# Designing a minibinder against a YqaJ domain protein

## The target and its site

The target is a YqaJ viral recombinase domain-containing protein from Terriglobia, and the sequence used here may cover just one domain of it.

Target sequence: MFLRWPHNKASLVYPVPPAPPTVVLVPWFRSTRQIRVFPNGWSADAAALSPAAIAARWPQLDDLIEGGIPSLTHAVIALALSPEELLSETQRDRLWRAFRVPVFEQIVTENGALLAAECEAHDGFHIEAPSLAFDPCCIEVKPCGCGRTTPRLKPTGMRVQAIAAYAR

The site combines a helix carrying Asp93 and Trp96 with loops that present Arg100, Pro102, Ala121, His122 and Gly145. It thus offers a binder charged groups, nonpolar surfaces and exposed backbone.

Starting minibinder, 70 residues: MTQEDTDALIREFLASGEDSVRYRFPDDPDAQPRPGEILRGPDGRRYRVISLKRDPDEPDVRTIRLRLLD

The predicted pose of the binder on its target:
Amino acid sequence: MFLRWPHNKASLVYPVPPAPPTVVLVPWFRSTRQIRVFPNGWSADAAALSPAAIAARWPQLDDLIEGGIPSLTHAVIALALSPEELLSETQRDRLWRAFRVPVFEQIVTENGALLAAECEAHDGFHIEAPSLAFDPCCIEVKPCGCGRTTPRLKPTGMRVQAIAAYAR
Amino acid sequence: MTQEDTDALIREFLASGEDSVRYRFPDDPDAQPRPGEILRGPDGRRYRVISLKRDPDEPDVRTIRLRLLD
């Protein structure tokens, strides 16, 4: 019997070149040279790394705004377990005003597998793995402004917002 | 940003003829556009903010990259 090396453990995905170190505040990922995992959340040890980017869920990011904001230079990566957890425009505005770096979202599993990720075009979420959670009516097949042709999840709120902008 | 501020930014962008424009914002961080935000221009078209980059020499100036949406 031969041991197989697992190939499906996902790494955190960056839509722009990574700027280590990235602090990850959920236990779903393994630490690497670029990513330091703090499974119990933000702490003095995480702050001491002077991270360029933070990857966390919305409640953790909101708590950082309330309790003290680390100085970042690269990005906030907001992690969602499902399309229902994707951020509203209001939540994205709150993160922008607080952290002053771009926000990118990813839909991942609790084992760190990537399902979908927002790219630098900020126009939906490129689908990286199939999921029954993805509504087929929300899948955009037109090419993305980033140049990739992979299908994108565009939640209903994004489609409604575009219609409202037209209707004036 | 107000709609008047947005209109002024888009007019400068269109006049530049490039995919970006250098623009001076008030010393109020809430008066700056957000990456990913959709701006509606005075021409009725929509523009996505792609990035804001701080000017190395002038702290209130940003280089803003925009993309016209269909």

In this binder, a loop rests Pro29 on the target's Arg100 and Pro35 on its Trp96 and Pro102, while Arg34 forms salt bridges with Glu89 and Asp93. The binder's third strand brings Arg48 to His122 and Asp123, and Ile50 to Ala121. Arg67, on the fourth strand, touches the target's Gly145.

Every structure and binding change below comes from computation, and none has been observed experimentally. Each step edits the best design so far, called the template, and is compared with it. Edited residues always belong to the binder, and their contact partners to the target.

## Step 1: Asp27→Glu + Pro29→Val

Asp27→Glu + Pro29→Val yields a binder predicted to grip the target less firmly than the template. Both positions lie in the binder's loop, where Asp27 has no steady partner and Pro29 rests on Arg100. The variant cannot be placed reliably on the target, so contacts cannot tell us which edit is responsible. The starting design remains the template.

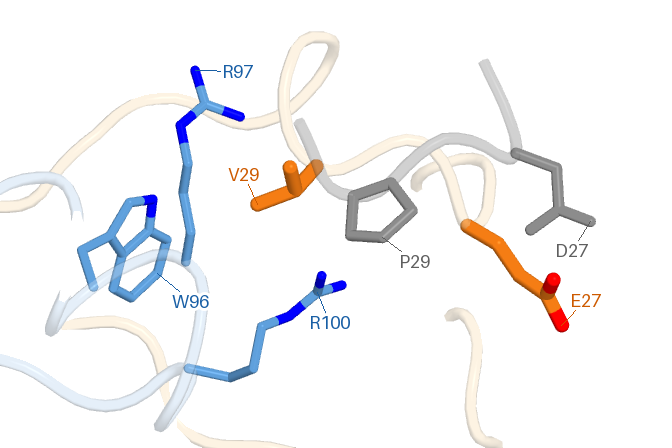
Pro29→Val and Asp27→Glu near target Trp96, Arg97 and Arg100, with old side chains in gray, new ones in orange and target residues in blue. These views use one predicted model apiece and draw its polar contacts as dashes; the text follows the consensus of the predictions, so the two can differ.

## Step 2: Lys53→Trp + Arg54→Val

The Lys53→Trp + Arg54→Val variant is modelled as engaging the target more strongly than the template. Neither original residue, both on the third strand, has a lasting contact. Now Trp53 lies against His74 and hydrogen-bonds to it, while Val54 touches Thr73 and forms a backbone-to-backbone hydrogen bond with it. Tryptophan offers both a broad ring and a hydrogen-bond donor, and valine favors strand geometry, so both plausibly suit this edge of the site.

The pose also shifts: the binder's Leu52 reaches Pro102 and its Arg67 bonds to the Gly145 backbone, while its Arg34 leaves Glu89. Both edits carry forward.

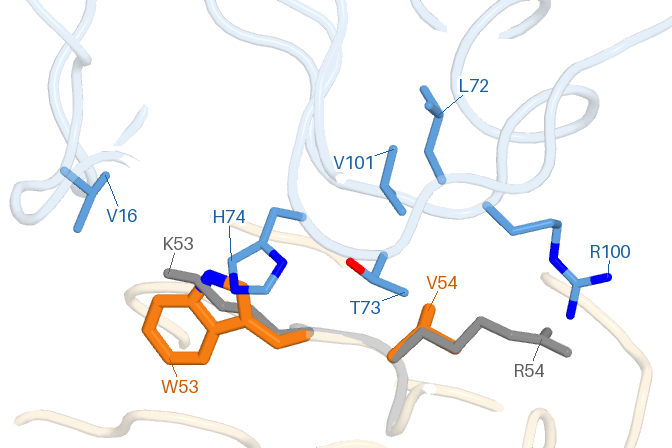
Arg54→Val and Lys53→Trp near target Thr73 and His74, with the old binder laid onto the new pose.

## Step 3: Pro29→Val + Ile50→Leu + Ser51→Asn

Predicted binding strength for Pro29→Val + Ile50→Leu + Ser51→Asn seems far higher than for the template. Val29 keeps proline's contacts with Arg97 and Arg100 and adds Trp96. On the third strand, Leu50 covers both Glu120 and Ala121, where isoleucine now reaches only Glu120. Asn51, like serine, only grazes the target, and the binder's Arg65 gains a salt bridge with Glu120.

Broader packing may explain the gain, though no edit can be credited alone. Note that Val29 also appears in the losing variant of step 1, so company matters. All three edits enter the template.

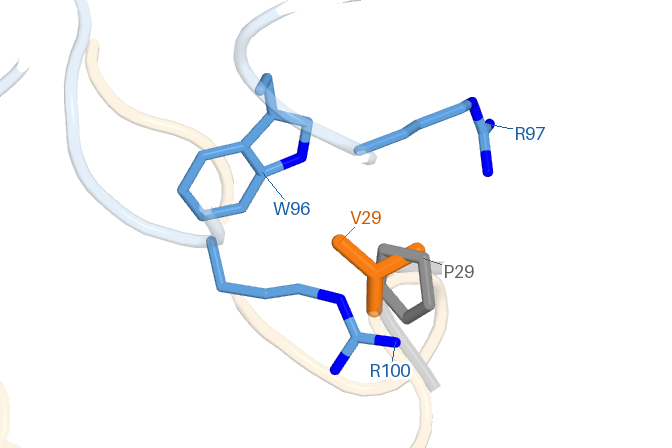
Pro29→Val beside target Trp96, Arg97 and Arg100.

## Step 4: Asp27→Glu + Pro35→Phe

Introduce Asp27→Glu + Pro35→Phe and what you get is a steep decline in predicted binding. In the template, Asp27 now forms a salt bridge with Arg100, and Pro35 nestles against Trp96, Pro102 and His122. No dependable pose emerges for the variant. Phenylalanine may be too large for proline's niche, and glutamate carries the same charge at a different reach. Neither edit is kept.

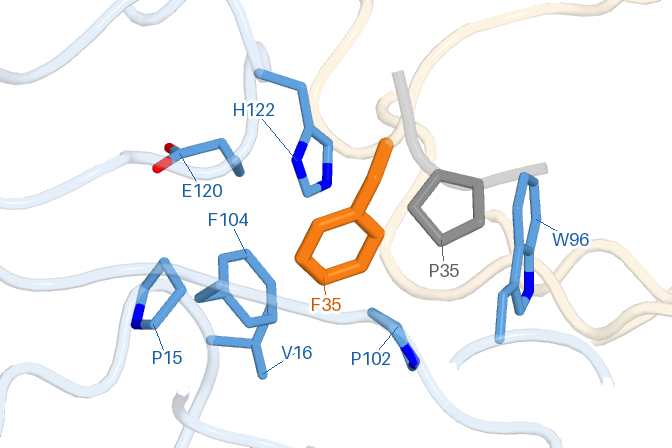
Pro35→Phe among target residues including Trp96, Pro102 and His122.

## Step 5: Val29→Pro + Leu50→Ile + Arg67→Asp

With Val29→Pro + Leu50→Ile + Arg67→Asp, the binder likely ranks below the template in predicted binding. Pro29 gives up Trp96, and Ile50 keeps Ala121 but loses Glu120. Arg67 hydrogen-bonds to the backbone of Gly145 and Cys146, whereas the short Asp67 only brushes Gly145 and cannot donate such bonds. The binder's Val54 also parts from Thr73. Any of these losses could contribute, and the template stays.

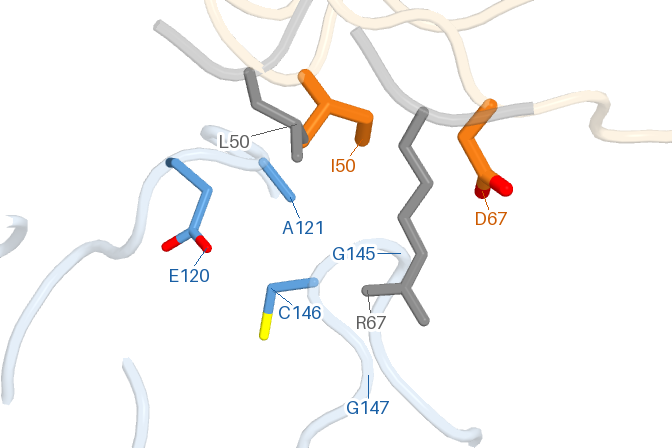
Leu50→Ile and Arg67→Asp near target Glu120, Ala121, Gly145 and Cys146.

## Step 6: Pro33→Ile + Leu50→Ile

Pro33→Ile + Leu50→Ile yields a binder expected to hold the target much less firmly than the template, and its placement is uncertain. Pro33 hardly meets Trp96, but its ring may help shape the loop leading into Arg34 and Pro35. Isoleucine at 50 branches closer to the backbone than leucine and may fit Glu120 and Ala121 less well. Both edits are dropped.

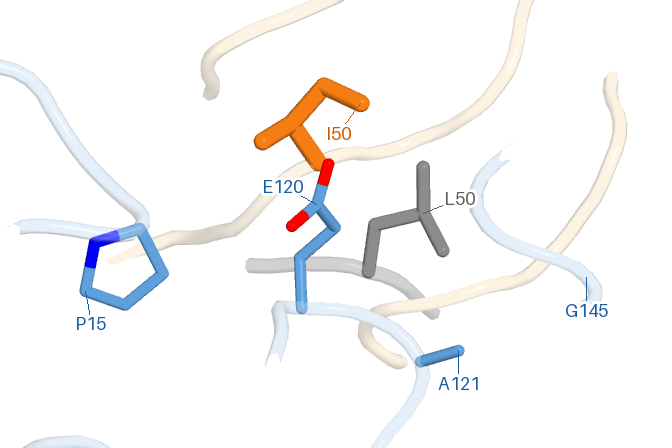
Leu50→Ile near target Glu120 and Ala121.

## Step 7: Val49→Lys + Pro56→Gln

The Val49→Lys + Pro56→Gln variant engages the target far more weakly than the template in the prediction. Position 49, on the third strand, only skims Glu120 with either side chain. The loop residue Pro56 has no steady partner, and Gln56 merely grazes Thr73. Elsewhere, the binder's Asp27 gains a hydrogen bond with Arg100, while its Arg62 comes close to that same positive charge. These modest changes do not explain so large a drop. The template is retained.

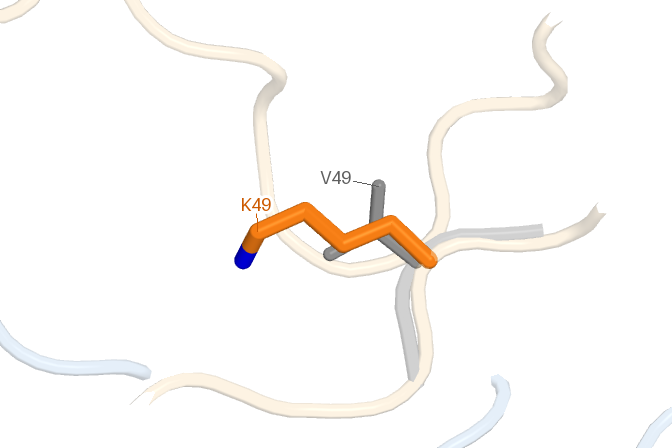
Val49→Lys, with no target residue close enough to be drawn.

## Step 8: Arg34→Leu + Trp53→Leu + Val54→Tyr

Computed binding strength for Arg34→Leu + Trp53→Leu + Val54→Tyr seems much lower than for the template, with no trustworthy pose. Leucine at 34 cannot reproduce arginine's salt bridge with Asp93. Leucine at 53 lacks the ring that lies on His74, and tyrosine puts a much bulkier group where Val54 meets Thr73. Separate parts of the interface change at once, so the cause stays open. The edits are discarded.

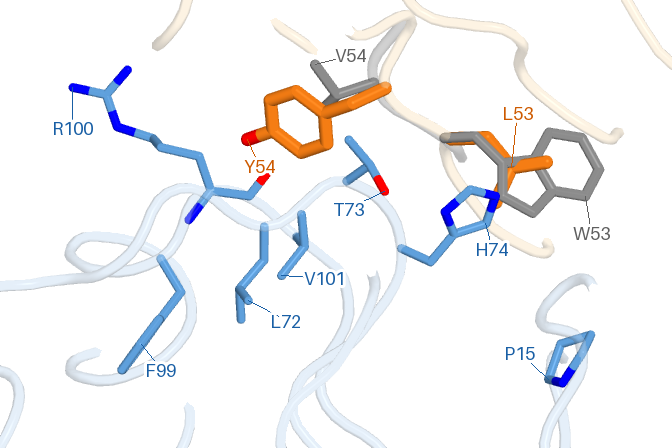
Val54→Tyr and Trp53→Leu near target Thr73 and His74, with the variant laid onto the earlier design's pose.

## Step 9: Leu50→Pro + Arg62→Ala

Introduce Leu50→Pro + Arg62→Ala and predicted binding falls sharply, leaving no convincing pose. Proline lacks a backbone NH and may distort the strand that holds Leu50 against Glu120 and Ala121. On the fourth strand, alanine removes the side chain through which Arg62 can hydrogen-bond to the backbone of Arg100. The template stands.

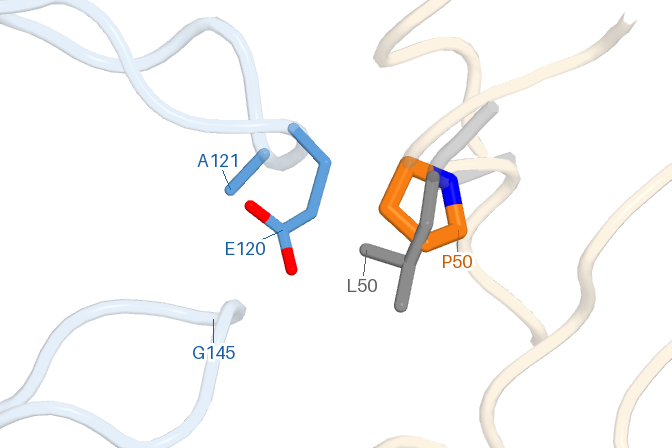
Leu50→Pro near target Glu120 and Ala121, with the variant laid onto the earlier design's pose.

## Step 10: Arg34→Glu + Leu52→Phe

With Arg34→Glu + Leu52→Phe, the binder likely ranks far below the template in computed binding, and its position on the target is unresolved. Arg34 pairs with Asp93 and lies on Trp96, though it also sits near the positive Arg97. Reversing its charge could relieve that repulsion but would set one acid against another. Phenylalanine may also crowd the space Leu52 fills against Trp96 and Pro102. Neither edit carries forward.

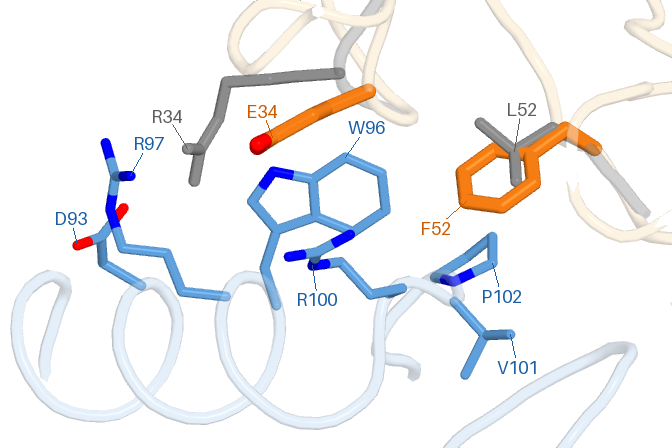
Leu52→Phe and Arg34→Glu near target Asp93, Trp96 and Pro102, with the variant laid onto the earlier design's pose.

## Step 11: Asp27→Gln + Arg48→Pro

Asp27→Gln + Arg48→Pro yields a binder with a weaker predicted grip than the template. The neutral Gln27 still has a backbone hydrogen bond with Arg100, but the salt bridge is gone. Arg48 lies against Ala121 and bonds to its backbone, whereas Pro48 makes no lasting contact. Either loss could account for the decline, and the template is unchanged.

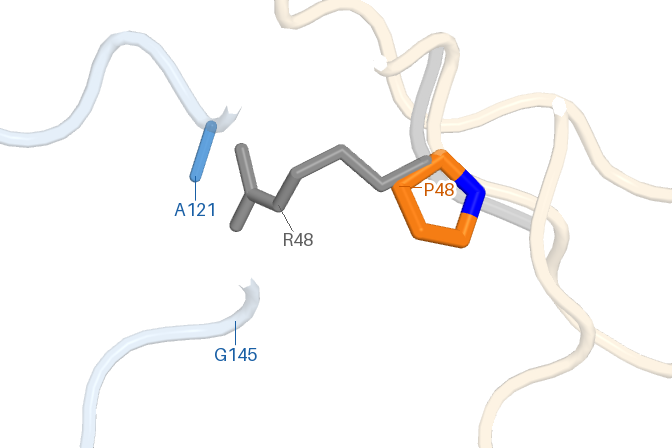
Arg48→Pro near target Ala121 and Gly145.

## Step 12: Asp30→Glu + Pro35→His + Leu52→Asn

The Asp30→Glu + Pro35→His + Leu52→Asn variant is predicted to engage the target much less strongly than the template. His35 keeps proline's partners and adds a hydrogen bond to the backbone of Val103. However, Glu30 loses aspartate's salt bridge with Arg97, and Asn52 keeps Trp96 but loses Pro102. The binder's Asp27 also gives up its salt bridge with Arg100, and its Val29 leaves Trp96 and Arg97. The new bond apparently cannot compensate for a loosened loop, and all three edits are set aside.

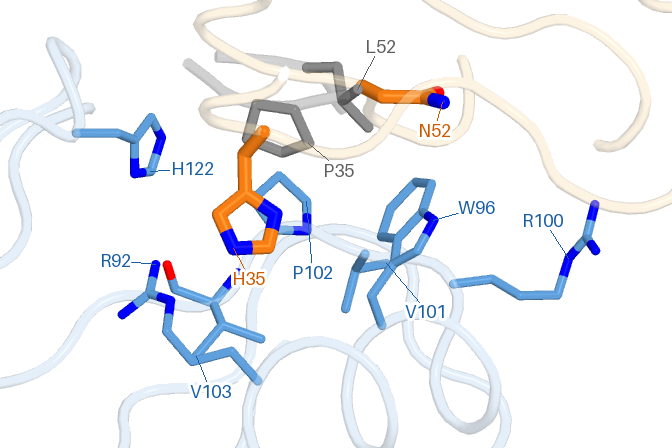
Pro35→His and Leu52→Asn near target Trp96, Pro102, Val103 and His122.

## Step 13: Arg34→Thr + Trp53→Leu + Val54→Arg

Modelled binding strength for Arg34→Thr + Trp53→Leu + Val54→Arg seems far lower than for the template, and no pose is credible. Threonine is too short and neutral to replace arginine opposite Asp93. Leu53 again removes the ring from His74, and position 54, beside Thr73, reverts to a residue that made no steady contact at the start. As in step 8, the effects cannot be separated. The template stays.

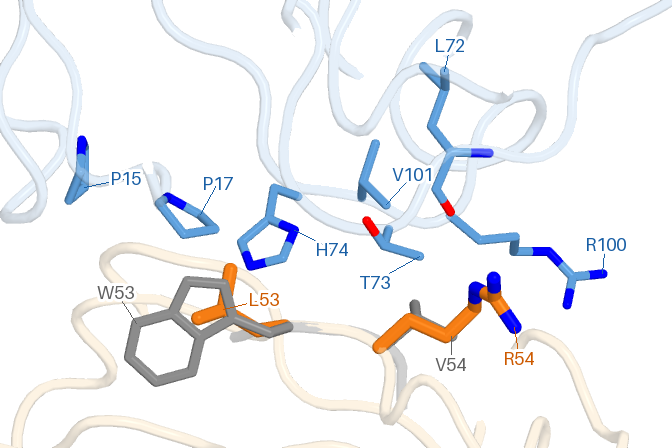
Val54→Arg and Trp53→Leu near target Thr73 and His74, with the variant laid onto the earlier design's pose.

## Step 14: Pro33→Leu + Leu50→Ile + Trp53→Phe

Introduce Pro33→Leu + Leu50→Ile + Trp53→Phe and you get a large decline in expected binding, again without a reliable pose. Phenylalanine preserves an aromatic ring for His74, although a smaller one. The other edits resemble step 6, removing the loop proline near Trp96 and changing the branching against Glu120 and Ala121. That pair already fared badly, so we learn little about Phe53 itself. None of the edits is kept.

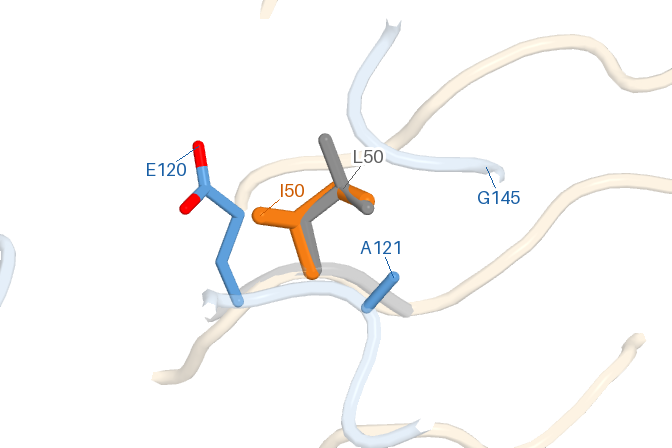
Leu50→Ile near target Glu120 and Ala121, with the variant laid onto the earlier design's pose.

## Step 15: Val29→Ala + Leu52→Glu

With Val29→Ala + Leu52→Glu, the binder likely ranks above the template in predicted binding. Ala29 still touches Arg97 and Arg100 but releases Trp96. The binder's Gln32 now lies on that tryptophan and hydrogen-bonds to Arg100, perhaps using room that valine has vacated.

Glu52 maintains leucine's contacts with Trp96 and Pro102. Its methylene groups may supply packing that the shorter asparagine does not, without the bulk of phenylalanine. Its charge may suit the nearby arginines, though no salt bridge appears. Both edits join the template, despite the binder's Arg62 coming close to the like-charged Arg100.

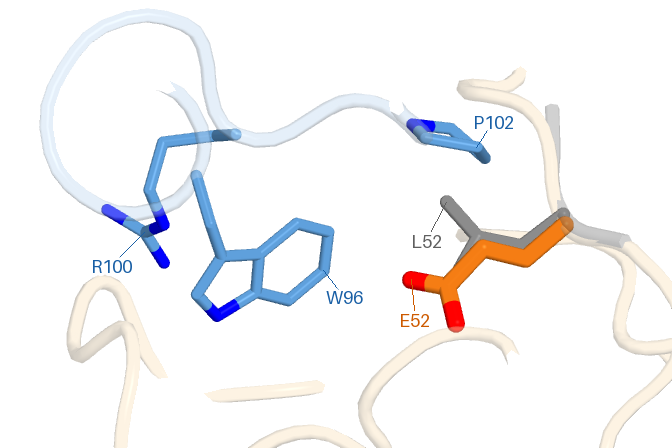
Leu52→Glu beside target Trp96, Arg100 and Pro102.

## Step 16: Leu50→Thr + Arg67→Gln

Leu50→Thr + Arg67→Gln yields a binder computed to grip the target far less firmly than the template. The smaller Thr50 keeps Glu120 but loses Ala121. Gln67 only brushes Gly145, giving up arginine's hydrogen bonds to the backbone of Gly145 and Cys146. As in step 5, shortening residue 67 seems to leave that loop out of reach, but again position 50 changes too. Both edits are dropped.

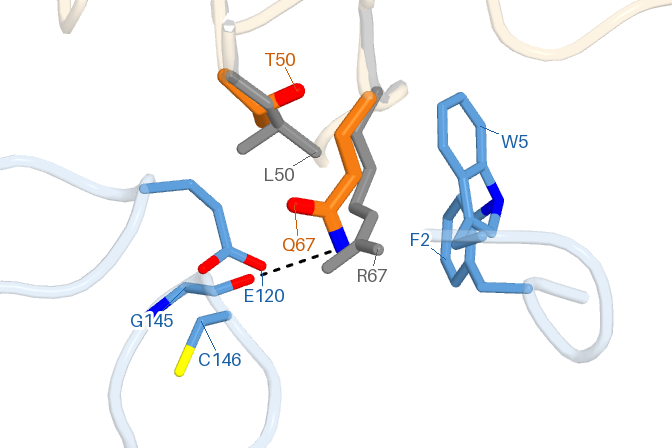
Leu50→Thr and Arg67→Gln near target Glu120, Gly145 and Cys146, with the old binder laid onto the new pose.

## The final design

The best design overall comes from step 15. It differs from the start by Pro29→Ala + Ile50→Leu + Ser51→Asn + Leu52→Glu + Lys53→Trp + Arg54→Val. Its predicted binding is far stronger than that of the starting design, and its interface is modelled with confidence.

Final sequence: MTQEDTDALIREFLASGEDSVRYRFPDDADAQPRPGEILRGPDGRRYRVLNEWVDPDEPDVRTIRLRLLD

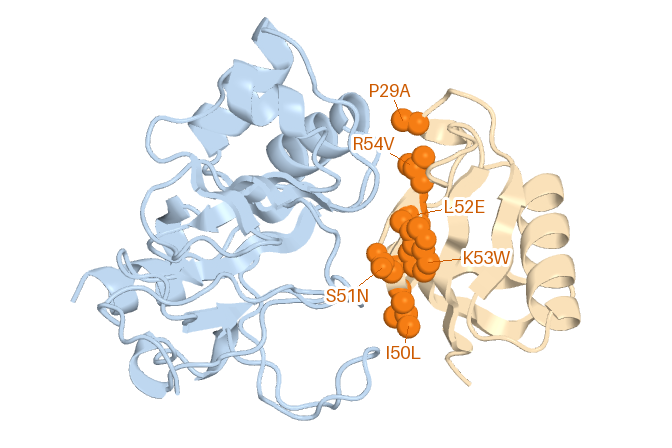
The whole final complex, with the target in pale blue, the binder in pale orange and side chains that differ from the start as orange spheres.

## What this target wants from a binder

Because edits always come in groups, these preferences are inferences. Around the target's helix, the predictions favor complementary charges: binder Asp27 for Arg100, Asp30 for Arg97 and Arg34 for Asp93. They favor a small residue at binder position 29, with Gln32, a compact Pro35 and a medium-length side chain such as Glu52 gathered around the target's Trp96.

Along the strands, they favor binder Leu50 against Glu120 and Ala121, the broad ring of Trp53 on His74, and Val54 pairing with the Thr73 backbone. Long arginines complete the interface, with binder Arg48, Arg62 and Arg67 bonding to target backbone and Arg65 pairing with Glu120.

The predictions disfavor variants that replace Arg34, Trp53 or Arg67, lengthen the loop aspartates, enlarge Pro35, put proline into the third strand or put isoleucine or threonine at 50. They also counsel care with binder Pro33, Val49 and Pro56, which hardly contact the target yet are replaced only in variants that fare much worse.